# Nanobody design against a TonB C-terminal domain-containing protein

Target, a TonB C-terminal domain-containing protein from Pseudomonadota: MNNPAPDYPRLSKRLREEGVVVLELVVHKDGSVSQVEVQRSSGYPRLDKAALAAVRNWRYVPATRNGEAIDYRYRQPIEFSLTRAQQ

Starting nanobody (numbered sequentially, not by an antibody scheme): EVQLLESGGGLVQAGDSLRLSCAASGRTSSTFLMGWFRQAPGKEREFVAAIERYDDSTYYADSVKGRFTISRDNAKNTVYLQMNSLKPEDTAIYYCAAGLGVPVGGDFYPSNFAYWGQGTQVTVSS

Predicted starting complex, target first:
């Protein structure tokens, strides 16, 4: 999958804001996503917005049932960490 | 990268117990779901059990509920599958798997898991 990580907001880097945001979304039969919403905030709205902006354009491998692709719901944690290479 | 290494498989008689282990190494902080699938000869890989990383929610296929228990030791980055009351139909290669997120709705598909172990054979004789 070619899903780029969210841009780490510059002000968040300066303020040393870190955390994990958990998003909930629908993965469609074609691998696209919709209904992307914050299920659990990182505690920082700026990080939450960065995660939402990135994940809306992500693609996933569709699930299959009996050889046919199906829609499914998925929770996607996104970590923002200054001590790990987040870019 | 995450590497998964299974152990604990073997040959046992019906009614016996086995405990499988799956040690995870590498960039394990990004794995939010760990679980087990199994594949019998000539059949598709089927879901067995899964556990979430931080709230310890557990999930089981109907065929193993009440007999198998999944658990985790966070200090060792290891997930266990305790298999009790084994039956010949439990004979399969058991694969450990790890996912970067968690499917919602109780259905678990191989495509939900990004990392896989090489598998460990469990054979249950009658």
């Amino acid at each position: 999958m070619n899903n780029p990580a969210p841009d780490y907001p510059r002000l968040s880097k300066r303020l040393r804001e870190e955390g994990v945001v958990v998003l909930e979304l629908v993965v469609h039969k074609d691998g696209s996503v919709s209904q992307v919403e914050v299920q659990r905030s990182s505690g920082y709205p700026r990080l939450d917005k960065a995660a939402l902006a990135a994940v809306r354009n992500w693609r996933y491998v569709p699930a299959t049932r009996n050889g046919e692709a199906i829609d499914y719901r998925y929770r996607q944690p996104i970590e923002f960490s200054l001590t790990r290479a987040q870019q | 990268e995450v590497q998964l290494l299974e152990s604990g498989g073997g040959l046992v008689q019906a009614g016996d117990s086995l405990r499988l282990s799956c040690a995870a190494s590498g960039r394990t902080s990004s794995t939010f779901l760990m679980g087990w699938f199994r594949q019998a000869p000539g059949k598709e890989r089927e879901f067995v059990a899964a556990i979430e990383r931080y709230d310890d929610s557990t999930y089981y296929a109907d065929s193993v509920k009440g007999r198998f228990t999944i658990s985790r030791d966070n200090a060792k980055n290891t997930v266990y599958l305790q298999m009790n009351s084994l039956k010949p139909e439990d004979t399969a290669i058991y694969y450990c798997a790890a996912g970067l997120g968690v499917p919602v709705g109780g259905d678990f598909y191989p495509s939900n898991f990004a990392y896989w172990g090489q598998g460990t054979q469990v054979t249950v004789s009658s």

All structures and effects on binding described here were computed, not measured.

Round 1. The CDR3 substitution p.Asn112Arg was predicted to diminish binding. Asn112 had only grazed the target's Tyr72 and Tyr74, and with arginine the complex could not be modelled reliably. A long, charged side chain may fit poorly beside these rings. The starting design remained the running best.

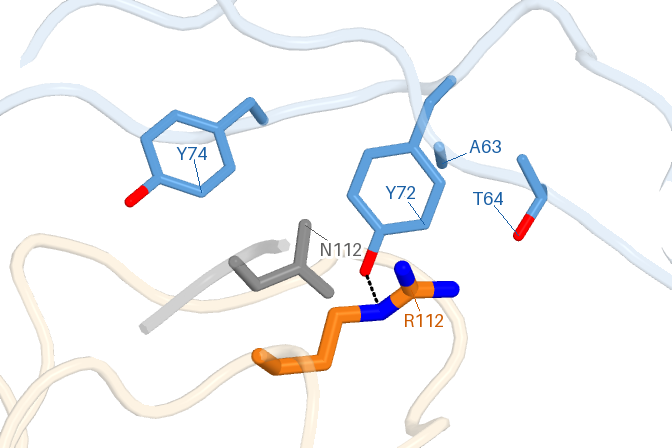
p.Asn112Arg near target Ala63, Thr64, Tyr72 and Tyr74, with the old side chain gray, the new one orange and target residues blue. Each close-up shows one of several predicted models, with close polar atoms joined by dashes; the text follows the consensus of the predictions, so the two can differ.

Round 2. With p.Ser111Gly, also in CDR3, predicted binding hardly changed. Serine had rested on target Val61 and hydrogen-bonded to the backbone of target Pro62, whereas glycine merely brushed Val61. Binder Val104 and Tyr109 also lost packing against target Arg75 and Ile70, respectively. The serine's hydrogen bond seemed dispensable, but the substitution was not kept.

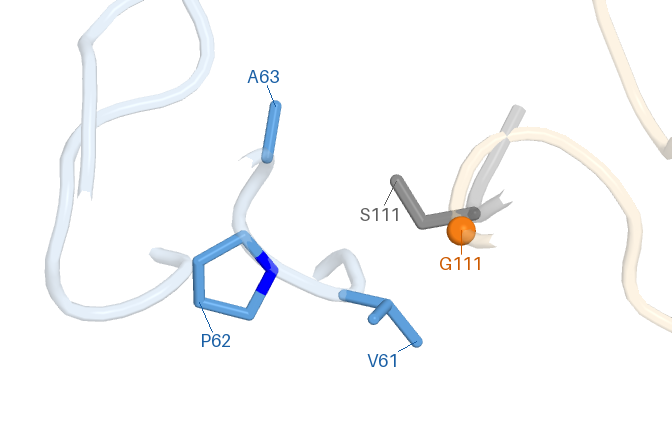
p.Ser111Gly beside target Val61, Pro62 and Ala63.

Round 3. In CDR2, p.Glu52Asp was predicted to leave binding about the same. Glutamate had formed a salt bridge with target Arg75, while aspartate, one carbon shorter, made no consistent contact. The bridge therefore appeared to contribute little. Glu52 stayed.

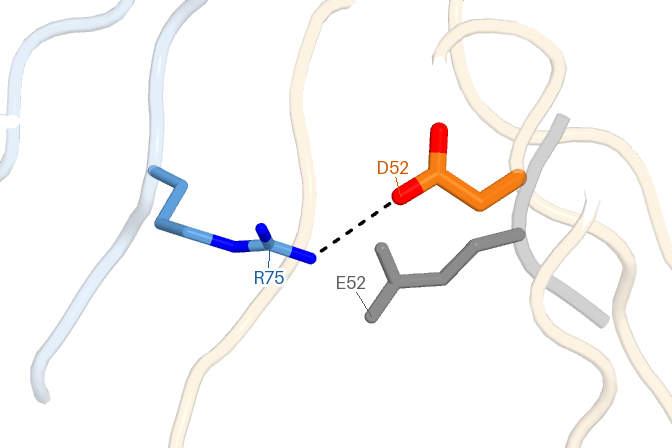
p.Glu52Asp with target Arg75.

Round 4. The CDR3 substitution p.Leu100Val had no clear effect on predicted binding. Both residues hydrogen-bonded to target Gln76 through their backbone, which a shorter side chain need not disturb. Binder Tyr109 slipped off target Thr64, and the running best was unchanged.

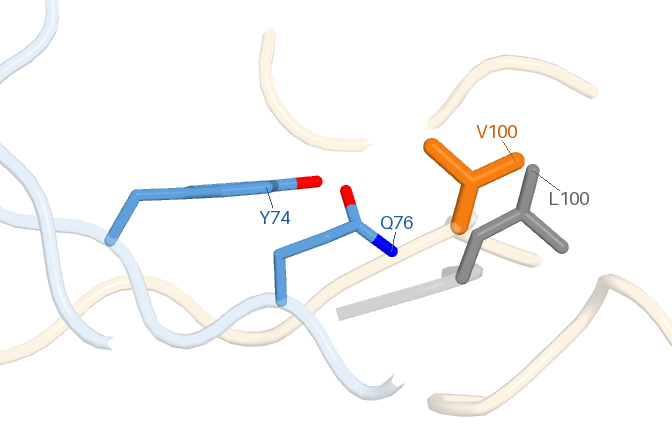
p.Leu100Val near target Tyr74 and Gln76.

Round 5. For p.Phe32Ile, in CDR1, the prediction was essentially level. Isoleucine lay against target Pro77 as phenylalanine had, suggesting that this contact did not require an aromatic ring. It was not adopted.

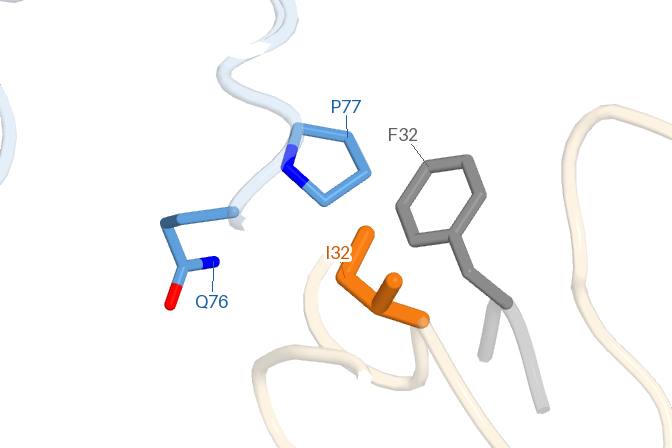
p.Phe32Ile beside target Gln76 and Pro77.

Round 6. In CDR2, p.Tyr54Ile was predicted to boost binding. Tyrosine had found no lasting partner, but isoleucine settled against target Pro77, whose nonpolar ring plausibly suited a compact hydrophobic group. Neighbouring binder Arg53 gained a salt bridge with target Glu79, although it also approached the like-charged target Arg84. Binder Tyr109 lost its packing on target Thr64 and Ile70. This design became the running best.

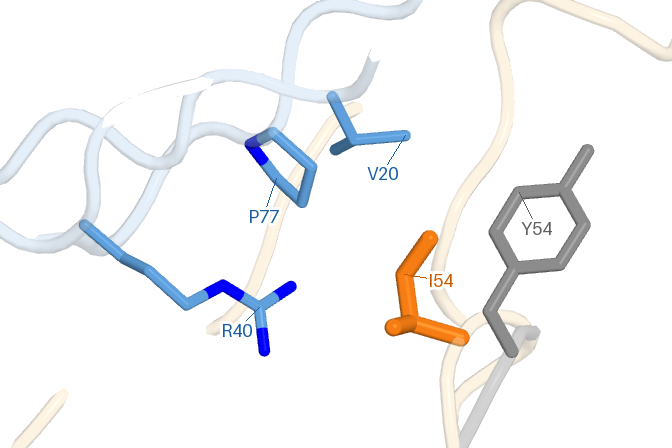
p.Tyr54Ile with target Val20, Arg40 and Pro77, the old binder overlaid on the new pose.

Round 7. Together, p.Arg53Asn + p.Val102Pro, in CDR2 and CDR3, were predicted to diminish binding sharply. Arg53 had bridged to target Glu79, and Val102 had both packed against target Arg75 and paired with its backbone. No dependable pose emerged for the variant. Asparagine lacks the charge for a salt bridge, and proline lacks the amide hydrogen used in strand pairing, so either could have been responsible. Both were discarded.

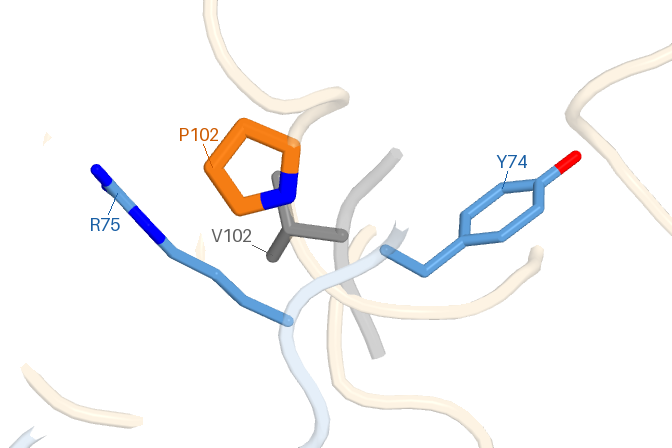
p.Val102Pro next to target Tyr74 and Arg75.

Round 8. A large drop in binding was predicted for p.Pro103Tyr in CDR3. Proline had sat against target Tyr74, between the binder valines that paired with the target's strand. With tyrosine, the binder's placement became uncertain. Proline's rigidity may have held this stretch in shape, or the larger ring may not have fitted. Pro103 was retained.

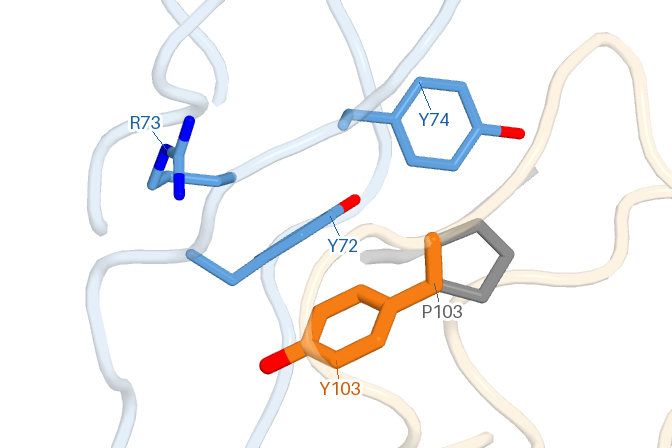
p.Pro103Tyr facing target Tyr72, Arg73 and Tyr74.

Round 9. At the next CDR3 position, p.Val104Arg was predicted to diminish binding. Valine had packed along target Arg73, Tyr74 and Arg75. Arginine kept the backbone bond to Arg73 and the packing on Arg73 and Tyr74, and added a salt bridge with target Glu24. However, it brought positive charge close to Arg75, against which neither it nor binder Val102 now packed. Repulsion and lost packing probably outweighed the new bridge, and valine stayed.

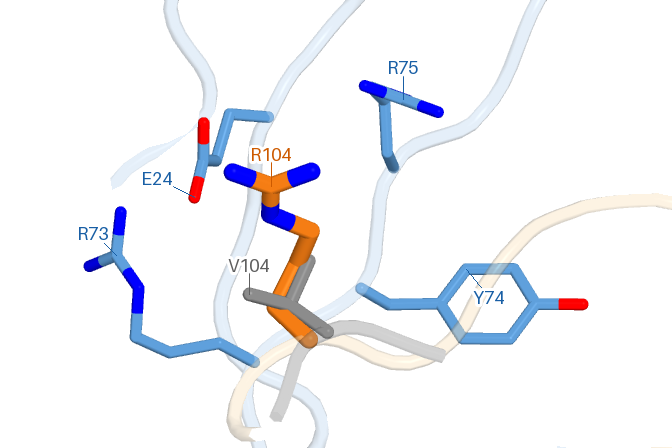
p.Val104Arg among target Glu24, Arg73, Tyr74 and Arg75.

Round 10. The CDR1 substitution p.Ser29Asp made little difference to predicted binding. Serine had lightly touched target Glu79 and Arg84. Aspartate leaned on Arg84 without forming a salt bridge, despite their opposite charges. It was not carried forward.

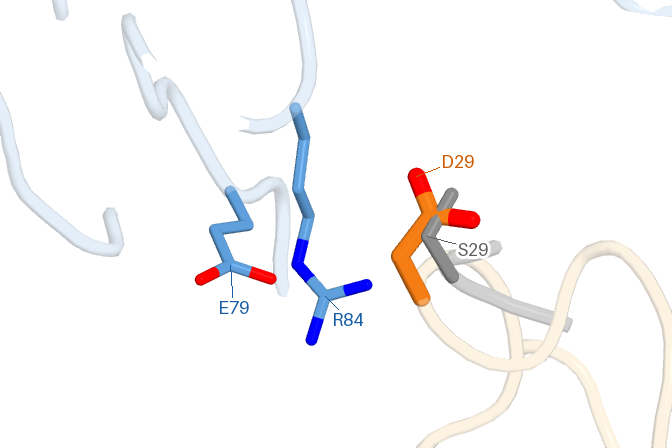
p.Ser29Asp near target Glu79 and Arg84.

Round 11. Back in CDR3, p.Ser111Lys was predicted to diminish binding. Lysine still packed on target Val61 but gave up the hydrogen bond to target Pro62. Elsewhere, binder Tyr59 gained a hydrogen bond to target Arg75, and binder Pro103 reached target Tyr72. Since glycine had lost the same Pro62 bond without penalty, lysine's bulk or charge was the likelier cause. The round 6 design remained the running best.

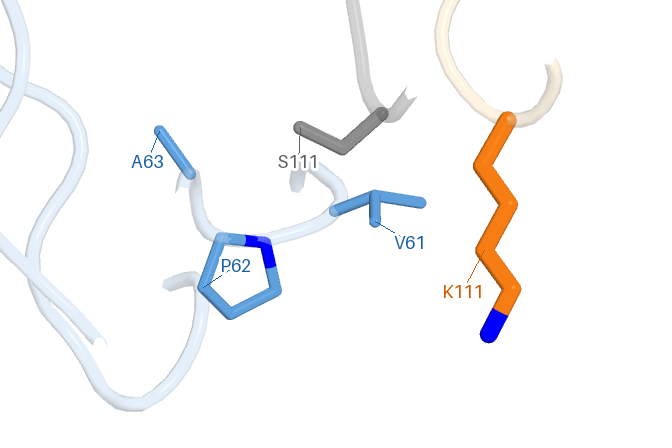
p.Ser111Lys beside target Val61, Pro62 and Ala63.

Round 12. The pair p.Thr31Ile + p.Leu100Met, in CDR1 and CDR3, was predicted to boost binding. Neither residue at position 31 held a contact with the target. Met100 preserved the backbone bond to target Gln76 and also packed against target Met1. Its flexible side chain may have reached surface that leucine and valine could not, although the two substitutions were not tested separately. Both entered the running best.

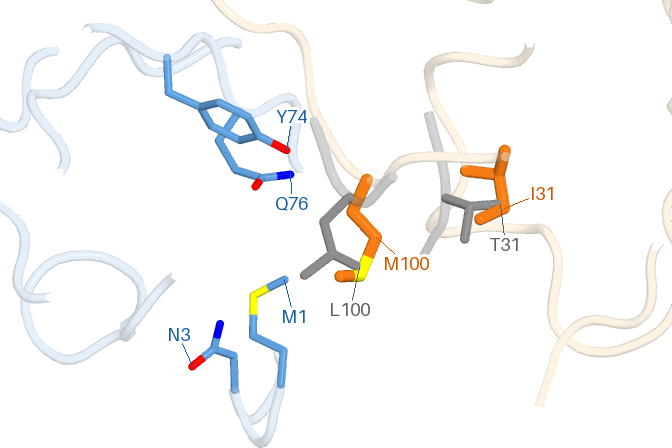
p.Thr31Ile + p.Leu100Met with target Met1, Asn3, Tyr74 and Gln76.

Round 13. Combining p.Gly101Thr + p.Tyr109Val in CDR3 left predicted binding much as it was. Threonine exchanged glycine's backbone bond to target Tyr74 for packing on target Tyr60, Tyr74 and Gln76. Tyr109 had by now only skimmed target Thr64 and Arg65, and valine skimmed Thr64 alone. Binder Pro103 and Val104 gained contacts with target Tyr72, and Val104 traded packing on target Arg75 for Glu24. Gains and losses may have cancelled, and neither substitution was kept.

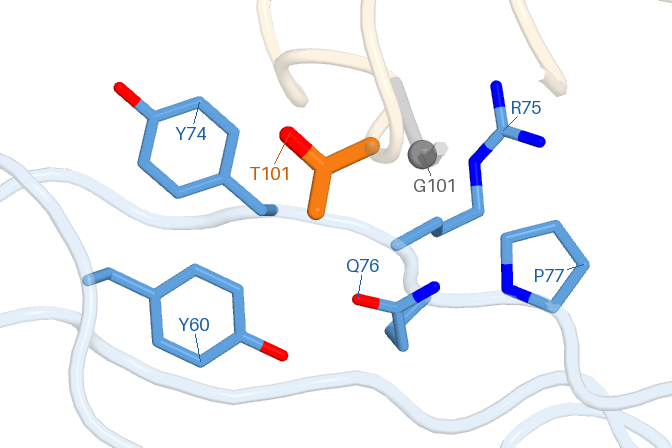
p.Gly101Thr near target Tyr60, Tyr74, Arg75, Gln76 and Pro77.

Round 14. A boost in binding was predicted for p.Tyr109Phe in CDR3. Where tyrosine had made only glancing contact, phenylalanine packed against target Ala63 and Ile70, and binder Ser111 regained its hydrogen bond to the backbone of target Pro62. Without the hydroxyl, the ring probably sat more comfortably on these nonpolar side chains, which the smaller valine had not reached. This became the running best.

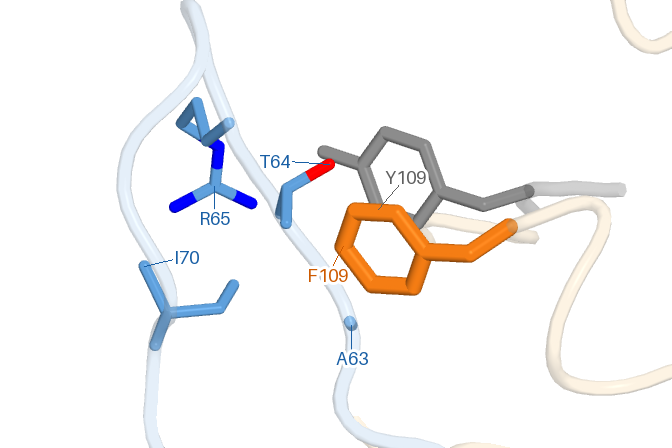
p.Tyr109Phe with target Ala63, Thr64, Arg65 and Ile70.

Round 15. The adjacent CDR3 substitutions p.Ser111Gly + p.Asn112Leu were predicted to boost binding. The pose shifted, and Gly111 made a backbone-to-backbone hydrogen bond with target Thr64 in place of serine's contacts with target Val61 and Pro62. Asn112 had by then been hydrogen-bonded to target Tyr72; leucine instead packed on that ring and bonded to target Tyr74 through its own backbone. Binder Tyr59 and Val102 gained contacts with target Arg75, and binder Met100 with target Tyr60. The salt bridges from binder Arg53 and Asp107 to target Glu79 and Arg65 disappeared, as did binder Gly101's bond to Tyr74.

A nonpolar leucine plausibly suited the tyrosines better than asparagine or arginine. Glycine alone had been neutral, but in an earlier design, so the gain could not be assigned to leucine alone. Both were carried forward.

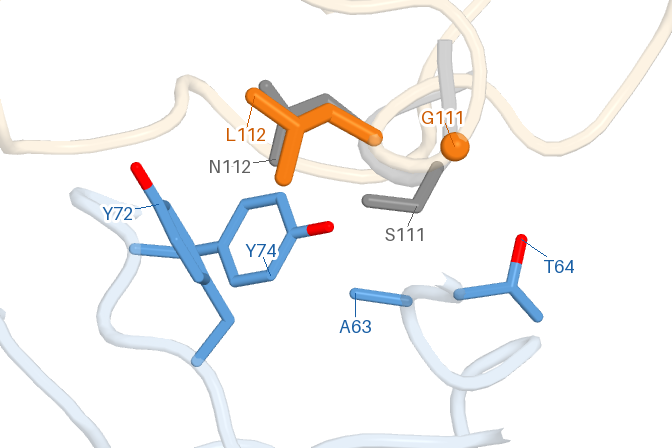
p.Ser111Gly + p.Asn112Leu with target Ala63, Thr64, Tyr72 and Tyr74, the old binder overlaid on the new pose.

Round 16. In CDR1, p.Phe32Asp was predicted to boost binding. Phenylalanine had come to rest on target Gln76. Aspartate hydrogen-bonded to that residue and packed on target Pro77, while binder Val104 lost a backbone bond to target Tyr72. The carboxylate probably gave Gln76 a polar partner that neither phenylalanine nor isoleucine could provide. The substitution was kept.

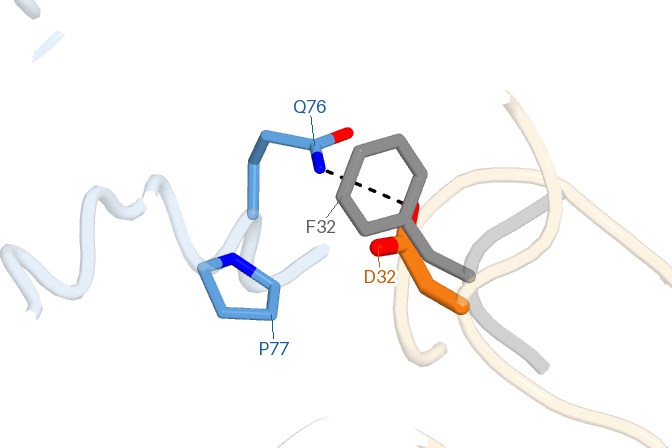
p.Phe32Asp beside target Gln76 and Pro77.

The round 16 design was the best overall, with a confidently modelled interface and far better predicted binding than the start. It carried p.Thr31Ile + p.Phe32Asp + p.Tyr54Ile + p.Leu100Met + p.Tyr109Phe + p.Ser111Gly + p.Asn112Leu.

Final sequence: EVQLLESGGGLVQAGDSLRLSCAASGRTSSIDLMGWFRQAPGKEREFVAAIERIDDSTYYADSVKGRFTISRDNAKNTVYLQMNSLKPEDTAIYYCAAGMGVPVGGDFFPGLFAYWGQGTQVTVSS

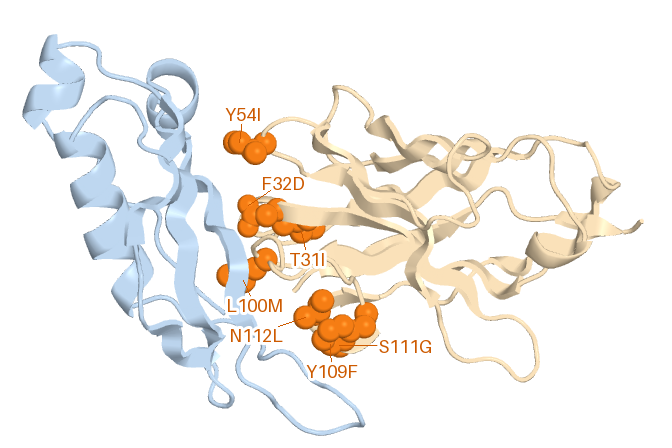
The whole final complex, with the target pale blue, the binder pale orange and side chains that differ from the start shown as orange spheres.

The predictions favored a binder whose Val102, Pro103 and Val104 lay along the target strand from Tyr72 to Arg75, with the valines pairing backbone to backbone. Around this core they favored hydrophobic side chains: Ile54 on target Val20, Pro77 and Glu79, Met100 on target Tyr60, Phe109 finally on target Arg65 and Tyr72, and Leu112 on target Tyr72. Binder position 111 suited a small residue, and position 32 a hydrogen-bonding partner for target Gln76. Salt bridges appeared less important than packing and backbone bonds. The predictions argued against long, positively charged side chains at binder positions 104, 111 and 112, tyrosine in place of Pro103 and, less certainly, proline at 102.